# Nanobody changes against a Tsukamurella acyl carrier protein

Target, acyl carrier protein from Tsukamurella: MEESIREIVARHGRLTRAISEVAGGDDLYSLGLTSHAAVNVMLAIEDRFAIEFPDSDMSKNTFGTMDSIVATVHRLAG

Starting nanobody (VHH), numbered sequentially: QVQLQESGGGLVQAGGSLRLSCAASGTISRIRLYGWYRQAPGKERELVAGIRSSGRTFYADSVKSRFTISRDNAKNTVYLQMNSLKPEDTAVYYCAAHINSDDMGIYWGQGTQVTVSS

Co-folded model of the target and the binder:
Amino acid sequence: MEESIREIVARHGRLTRAISEVAGGDDLYSLGLTSHAAVNVMLAIEDRFAIEFPDSDMSKNTFGTMDSIVATVHRLAG
Amino acid sequence: QVQLQESGGGLVQAGGSLRLSCAASGTISRIRLYGWYRQAPGKERELVAGIRSSGRTFYADSVKSRFTISRDNAKNTVYLQMNSLKPEDTAVYYCAAHINSDDMGIYWGQGTQVTVSS
Repeated sequence: MEESIREIVARHGRLTRAISEVAGGDDLYSLGLTSHAAVNVMLAIEDRFAIEFPDSDMSKNTFGTMDSIVATVHRLAG
Repeated sequence: QVQLQESGGGLVQAGGSLRLSCAASGTISRIRLYGWYRQAPGKERELVAGIRSSGRTFYADSVKSRFTISRDNAKNTVYLQMNSLKPEDTAVYYCAAHINSDDMGIYWGQGTQVTVSS
């Protein structure tokens, strides 16, 4: 699960650092994630895991770190 | 392959209202989500509101309860109703279309200026 999410973030997140160099707690917005790139990451995750983010999880906090993205996807995918 | 045209911007007093429109044309069947973004001078473009192809909506905390995004599928038009406007809402507002598929992309309109005077 996490490796697939990291691949999606690497592909769509437009980060300034290789995803292999991103720690789980690193602030993705400080690494170049824009709000529109975060929406694309969300949509790619939805397609990959056949889930839909509820409105409550569509916040800046959810996409702030790899750990928060993974935790959210784990909860939604069951 | 998607064209977006915003309209409805202008000058308004604090506490006032504006309704922005975004007319979409081209290969619009591929659009997964329309977004309204805004950019103030010297600041990054930020998401304000979004509406999925399913009709579900979401909002930035700074605009919740004041702004409403909606869509008219027959007209291929997305709206942003902005109420209780504040000077900090002053920005260029952009409509965006997020495309479904592995080639995830985004199409932008040219923007419409909203200026809220105190």

All structures and binding effects described here came from computation rather than measurement.

## CDR3 and CDR1 along the target's helices

The first candidate, D102Y+G105A in the nanobody's CDR3, left predicted affinity about level. D102 had made a backbone hydrogen bond to target R11, whereas the tyrosine only grazed target R11 and H12. A105 gave up the glycine's faint contact with target N40, against which binder I106 now packed. The starting design remained the current lead.

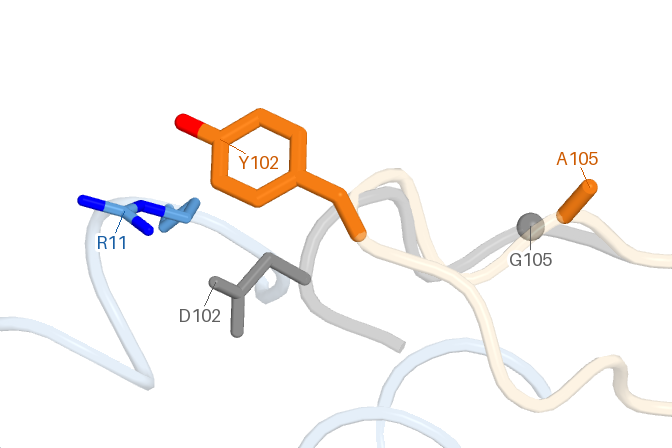
D102Y+G105A near target R11, with old side chains in gray, new ones in orange and target residues in blue. In every panel, a dashed line is a polar contact in that particular model; only those that persist from model to model count as bonds in the text.

L33I+N100Y+D102I was predicted to be harmless but no help, and was not retained. In CDR1, I33 kept the leucine's contact with target L43 but not with V39. In CDR3, Y100 turned a glancing contact with target D47 into packing, while I102 lost the bond to target R11. Binder R32 also lost its salt bridge to target E46, so gains and losses may have cancelled.

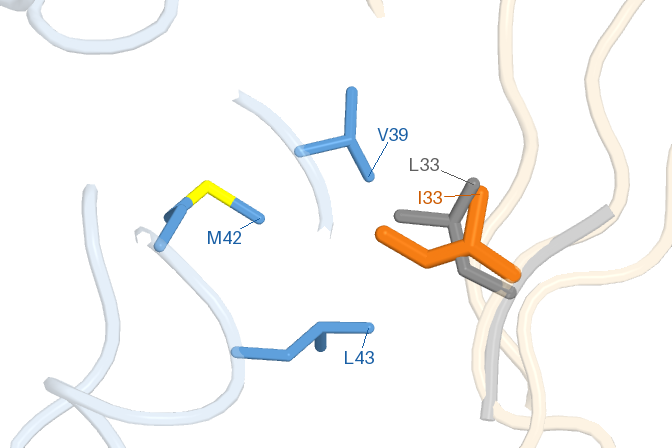
L33I with target V39, M42 and L43.

With T57S+M104Y+G105A, computed binding went up. In CDR3, M104 had lain against target H12, L43 and A44. The tyrosine kept that packing, extended it to target N40, and added a backbone hydrogen bond with N40 and a hydrogen bond to D47. A ring tipped with a hydroxyl plausibly suited this nonpolar patch with its acidic rim, although its effect was not isolated. Position 57 in CDR2 only brushed target D55 before and after, and A105 had no stable contact. This candidate became the current lead.

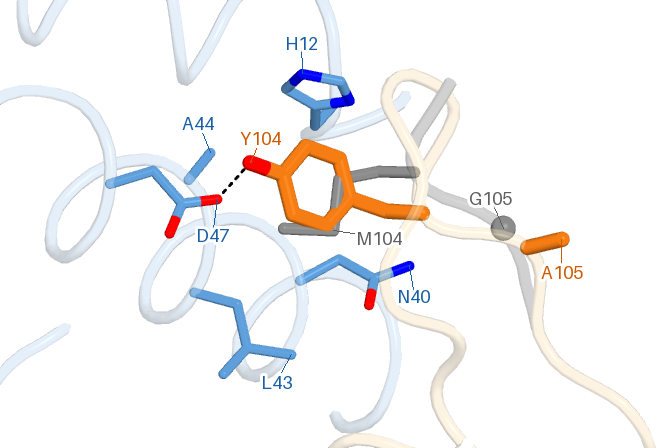
M104Y+G105A with target H12, N40, L43, A44 and D47.

L33I+I99T was superior to that lead by the score and replaced it. The packing of binder position 33 moved from target V39 to L43, while CDR3 position 99 made no lasting target contact as either residue. Elsewhere, binder D103 formed a salt bridge with target R11 and framework R45 recovered a backbone hydrogen bond to target S35. Since L33I had already appeared in a neutral candidate, the benefit may have come indirectly, through the way CDR3 settled.

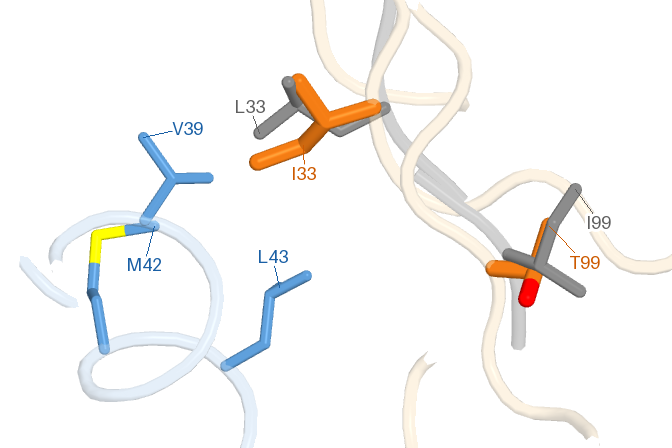
L33I+I99T with target V39, M42 and L43.

## CDR2 and its partners around target E52 and D55

Predicted affinity rose with R30S+S54N+R56S. In CDR2, R56 had formed salt bridges with target E52 and D55 and a hydrogen bond to the backbone of F53. These gave way to hydrogen bonds from both S56 and the previously unengaged position 54 to target E52, a loop residue. Binder R52 gained a salt bridge to the same glutamate, F58 gained packing on target M42, and framework L47 met target V39. Small neutral donors may have let the loop fit better than the long arginine had. Position 30 in CDR1 stayed clear of the target. All three changes passed into the current lead.

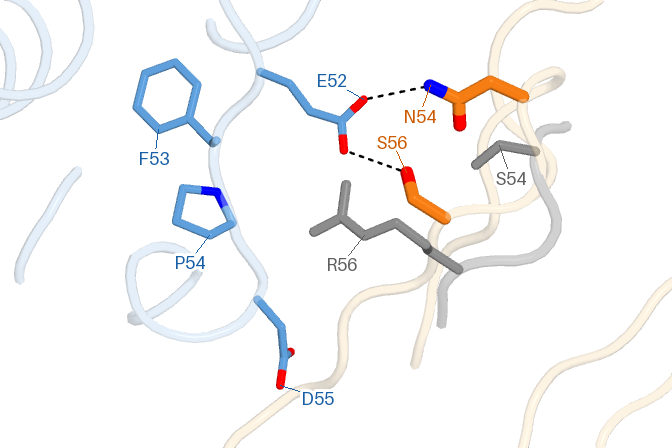
R56S+S54N with target E52, F53, P54 and D55.

R32Y+Y59W+I106V was predicted to be very harmful and was discarded. Y32 still packed on target L43 but could not replace the arginine's salt bridge to D47. In CDR3, the shorter V106 lost the isoleucine's packing on target H36 and scarcely reached N40. W59 in CDR2 kept a backbone hydrogen bond to target D55 and added packing there, which made the other two changes the likelier causes.

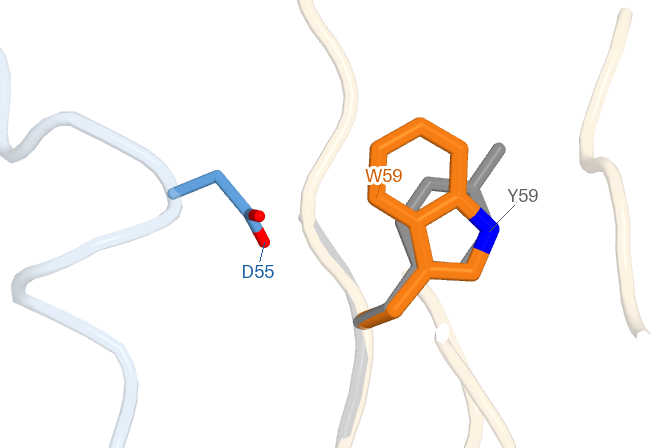
Y59W with target D55.

Computed binding went down for R32K+Y59H, leaving the current lead in place. H59 preserved the backbone bond to target D55, and K32 preserved the packing on target L43. Despite its positive charge, however, the lysine did not bridge to target D47. Arginine's longer reach and broad guanidinium group may have suited the spacing between those target residues better.

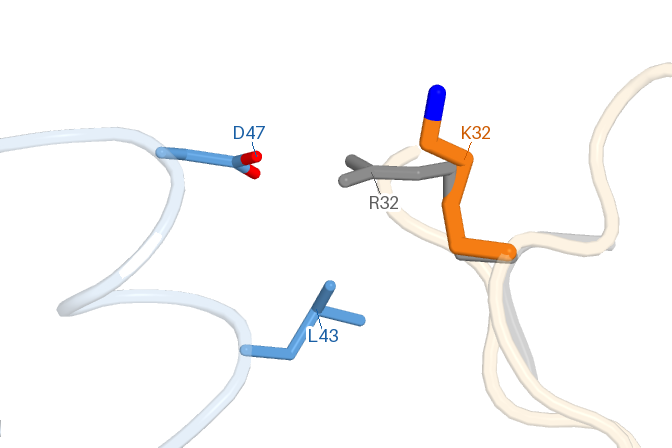
R32K with target L43 and D47.

N54D+S56D+F58M was inferior by the score and was set aside. Both aspartates replaced hydrogen bond donors with negative charge close to target E52, where repulsion would be expected. The methionine kept the phenylalanine's contact with target M58 but not with M42 or D55. Binder Y59 and K64 also lost their bonds to target D55, suggesting that this side of the interface had loosened.

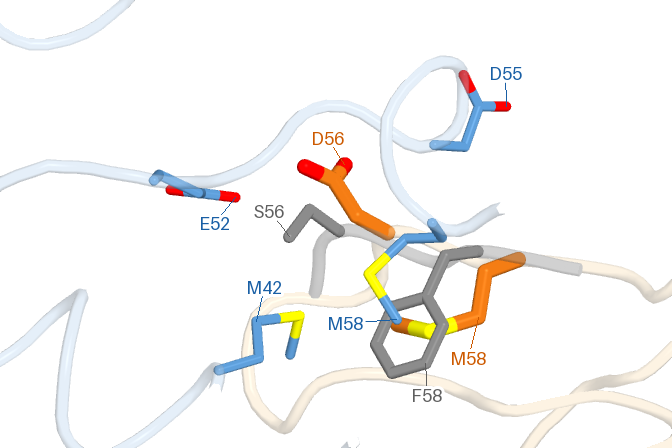
F58M+S56D with target M42, E52, D55 and M58.

For R52Y+H98Y, predicted affinity fell sharply, and neither change was kept. R52 in CDR2 had bridged target E46 and E52 and bonded to the backbone of F53. The uncharged tyrosine only packed on and hydrogen-bonded to E46. In CDR3, Y98 still lay against target H36 and V39 and bonded to the H36 backbone, but it exchanged the histidine's hydrogen bond to N40 for packing. Removing a cation from between acidic side chains was probably costly, though either change could have contributed.

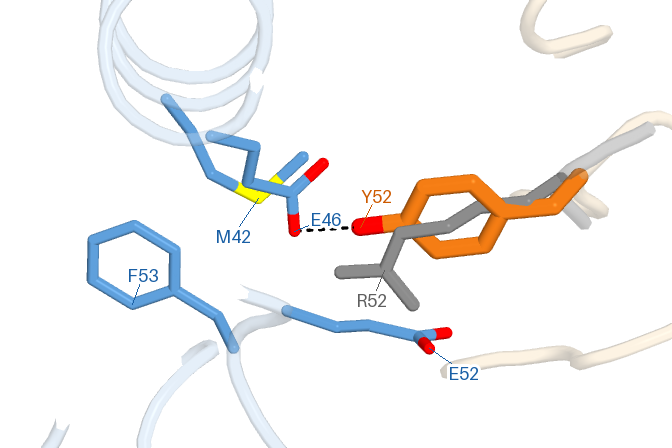
R52Y with target M42, E46, E52 and F53.

R32Y+F58L was also far inferior to the current lead by the score. Y32 again held target L43 without the salt bridge to D47, and binder Y104 lost its hydrogen bond to that aspartate too. L58 touched target M42, D55 and M58 just as the phenylalanine had. The visible damage therefore centered on target D47, although a leucine might also have filled the space less well than a ring.

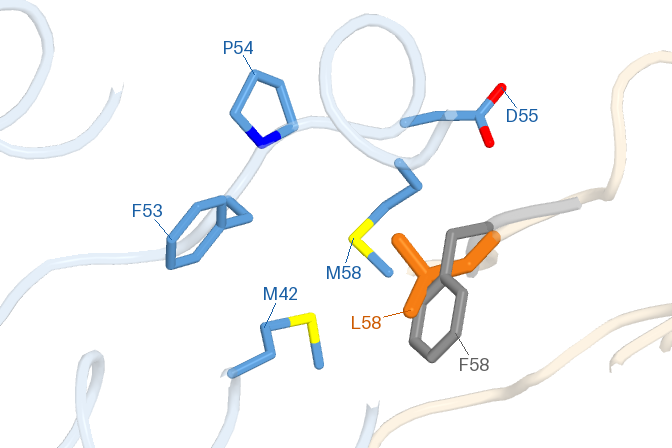
F58L with target M42, F53, P54, D55 and M58.

## Contacts from target H12 to M58

Y59F+Y104N was predicted to be harmless, with no gain to displace the current lead. F59 kept the backbone bond to target D55, which needed no hydroxyl. N104 retained packing on target H12 and the backbone bond with N40, but gave up the tyrosine's contacts with L43, A44 and D47. That so much could go at no evident cost cautioned against crediting the earlier gain to the Y104 ring alone.

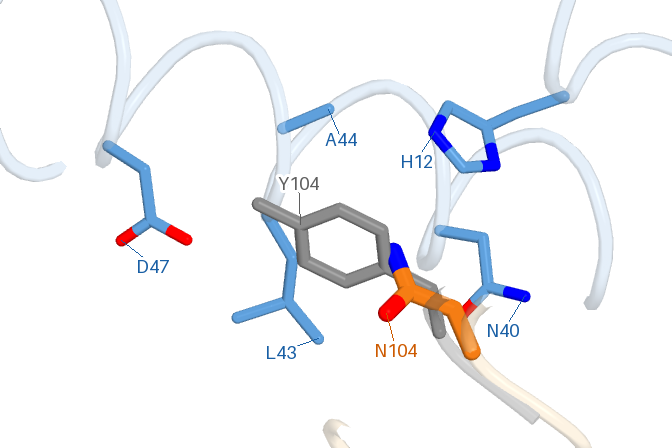
Y104N with target H12, N40, L43, A44 and D47.

Computed binding went down steeply with R32K+N54L+H98Y, which was not adopted. K32 lacked the salt bridge to target D47, and the nonpolar L54 could not replace the asparagine's hydrogen bond to target E52. Y98 again bonded to the backbone of target H36 instead of to N40, while binder I106 lost its packing on H36. Polar contacts had thus been lost in every CDR, and no single change could be blamed.

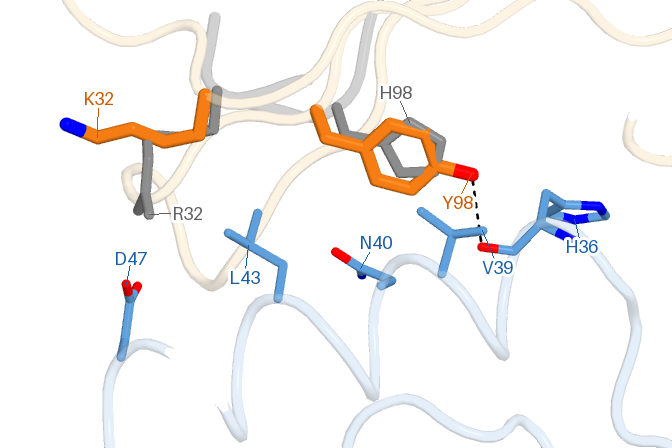
H98Y+R32K with target H36, V39, N40, L43 and D47.

R32K+N54S+I106T was predicted to be harmful, so the current lead stood. The lysine once more missed target D47. S54 did not engage target E52, perhaps being too short, and the neighboring S56 lost its bond to that residue as well. T106 traded the isoleucine's packing on target H36 and N40 for a hydrogen bond to N40, which did not offset the combined losses.

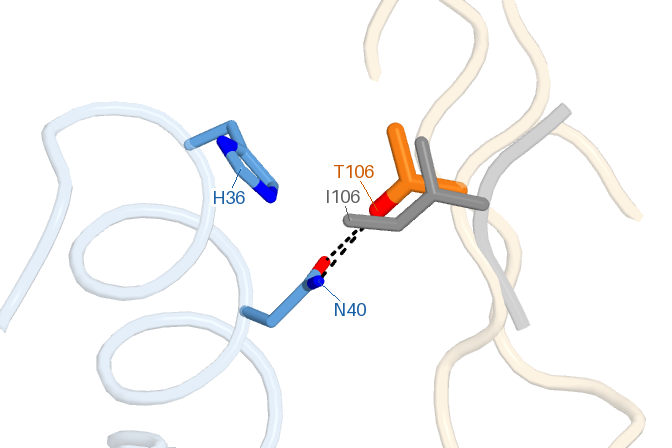
I106T with target H36 and N40.

Predicted affinity fell a long way with R32Q+N54R+F58Y, and the candidate was dropped. Q32 packed on target L43 but had no charge to pair with D47. R54 made a salt bridge to target E52 in place of a hydrogen bond, yet binder S56 lost its hold on that glutamate. Y58 retained target M58 but not M42 or D55, possibly because its hydroxyl was awkward to accommodate. A new charge pair was not enough when the surrounding contacts came apart.

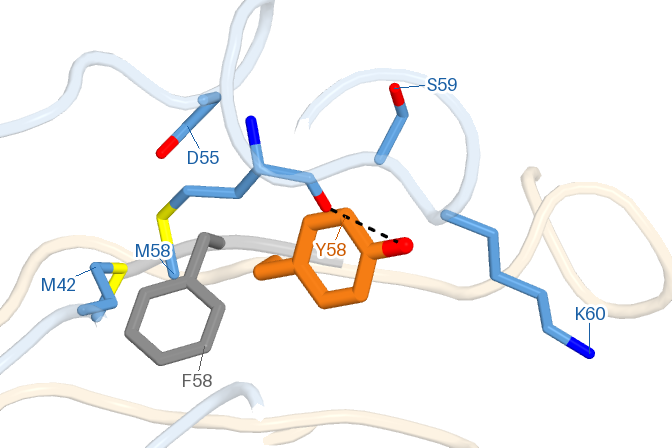
F58Y with target M42, D55, M58, S59 and K60.

R32I+I33L+Y59R left computed binding essentially unchanged and was not carried forward. I32 kept target L43 but lost the salt bridge to D47. Meanwhile, L33 packed on target V39 as well as L43, and R59 added a salt bridge to target D55 alongside the backbone bond. The D47 bridge was therefore dispensable in this combination, perhaps because extra nonpolar packing and a charge pair elsewhere compensated.

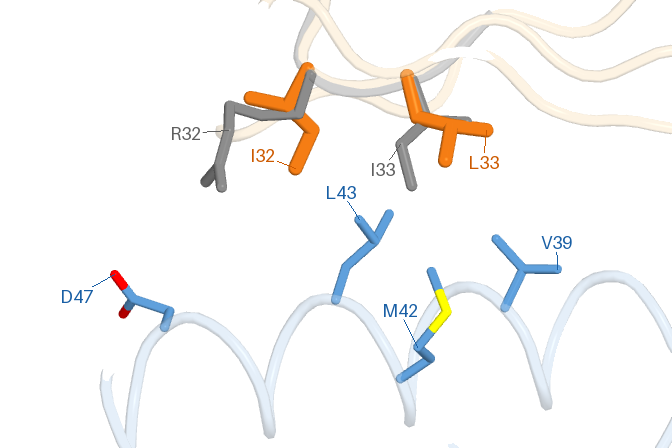
I33L+R32I with target V39, M42, L43 and D47.

Y59N+H98T was inferior by the score and was not kept. N59 maintained the backbone bond to target D55, like every residue tried there. The smaller T98 packed on target L43 but abandoned the histidine's contacts with H36 and V39 and its hydrogen bond to N40, and binder I106 lost its packing on N40. Position 98 seemed the likelier source of the decline.

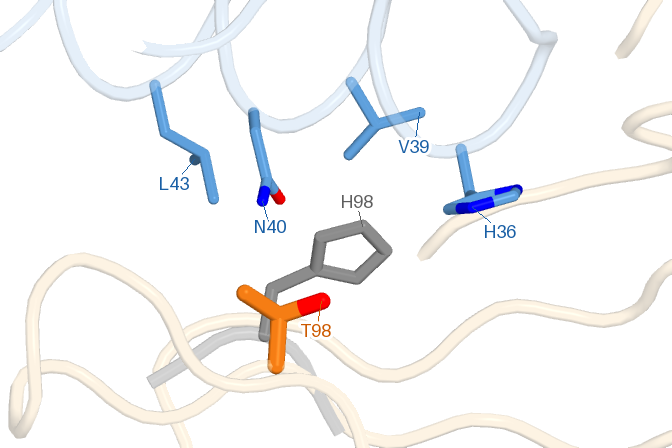
H98T with target H36, V39, N40 and L43.

## The interface as a whole

The best design combined T57S+M104Y+G105A, L33I+I99T and R30S+S54N+R56S. It was far superior to the starting nanobody by the score, and its interface was modelled with confidence.

Final sequence: QVQLQESGGGLVQAGGSLRLSCAASGTISSIRIYGWYRQAPGKERELVAGIRSNGSSFYADSVKSRFTISRDNAKNTVYLQMNSLKPEDTAVYYCAAHTNSDDYAIYWGQGTQVTVSS

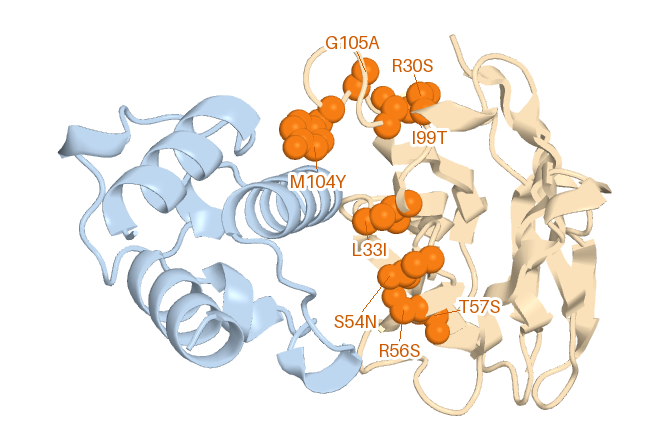
The whole final complex, with the target in pale blue, the binder in pale orange and side chains that differ from the start as orange spheres.

Along the target's helical face, the predictions favored nonpolar packing combined with well-placed polar groups. Binder R32 and I33 covered target L43, with the arginine also pairing with D47. H98 and I106 packed around target H36, and H98 hydrogen-bonded to N40. Framework Y37, R45, L47 and W108 held target S35 and H36, and binder D103 paired with target R11, though none of these positions was varied. Position 104, beside target H12, accommodated either tyrosine or asparagine.

Around the acidic target residues E46, E52 and D55, the predictions favored arginine at binder position 52, small neutral donors such as N54 and S56, and phenylalanine at 58 against target M42 and M58. Position 59 bonded to target D55 through its backbone, whatever its side chain.

Because changes came in groups, the warnings applied most firmly to combinations. The predictions disfavored candidates that placed negative charge beside target E52, replaced binder R52, F58 or H98, shortened I106, or gave up the R32 salt bridge without compensation elsewhere.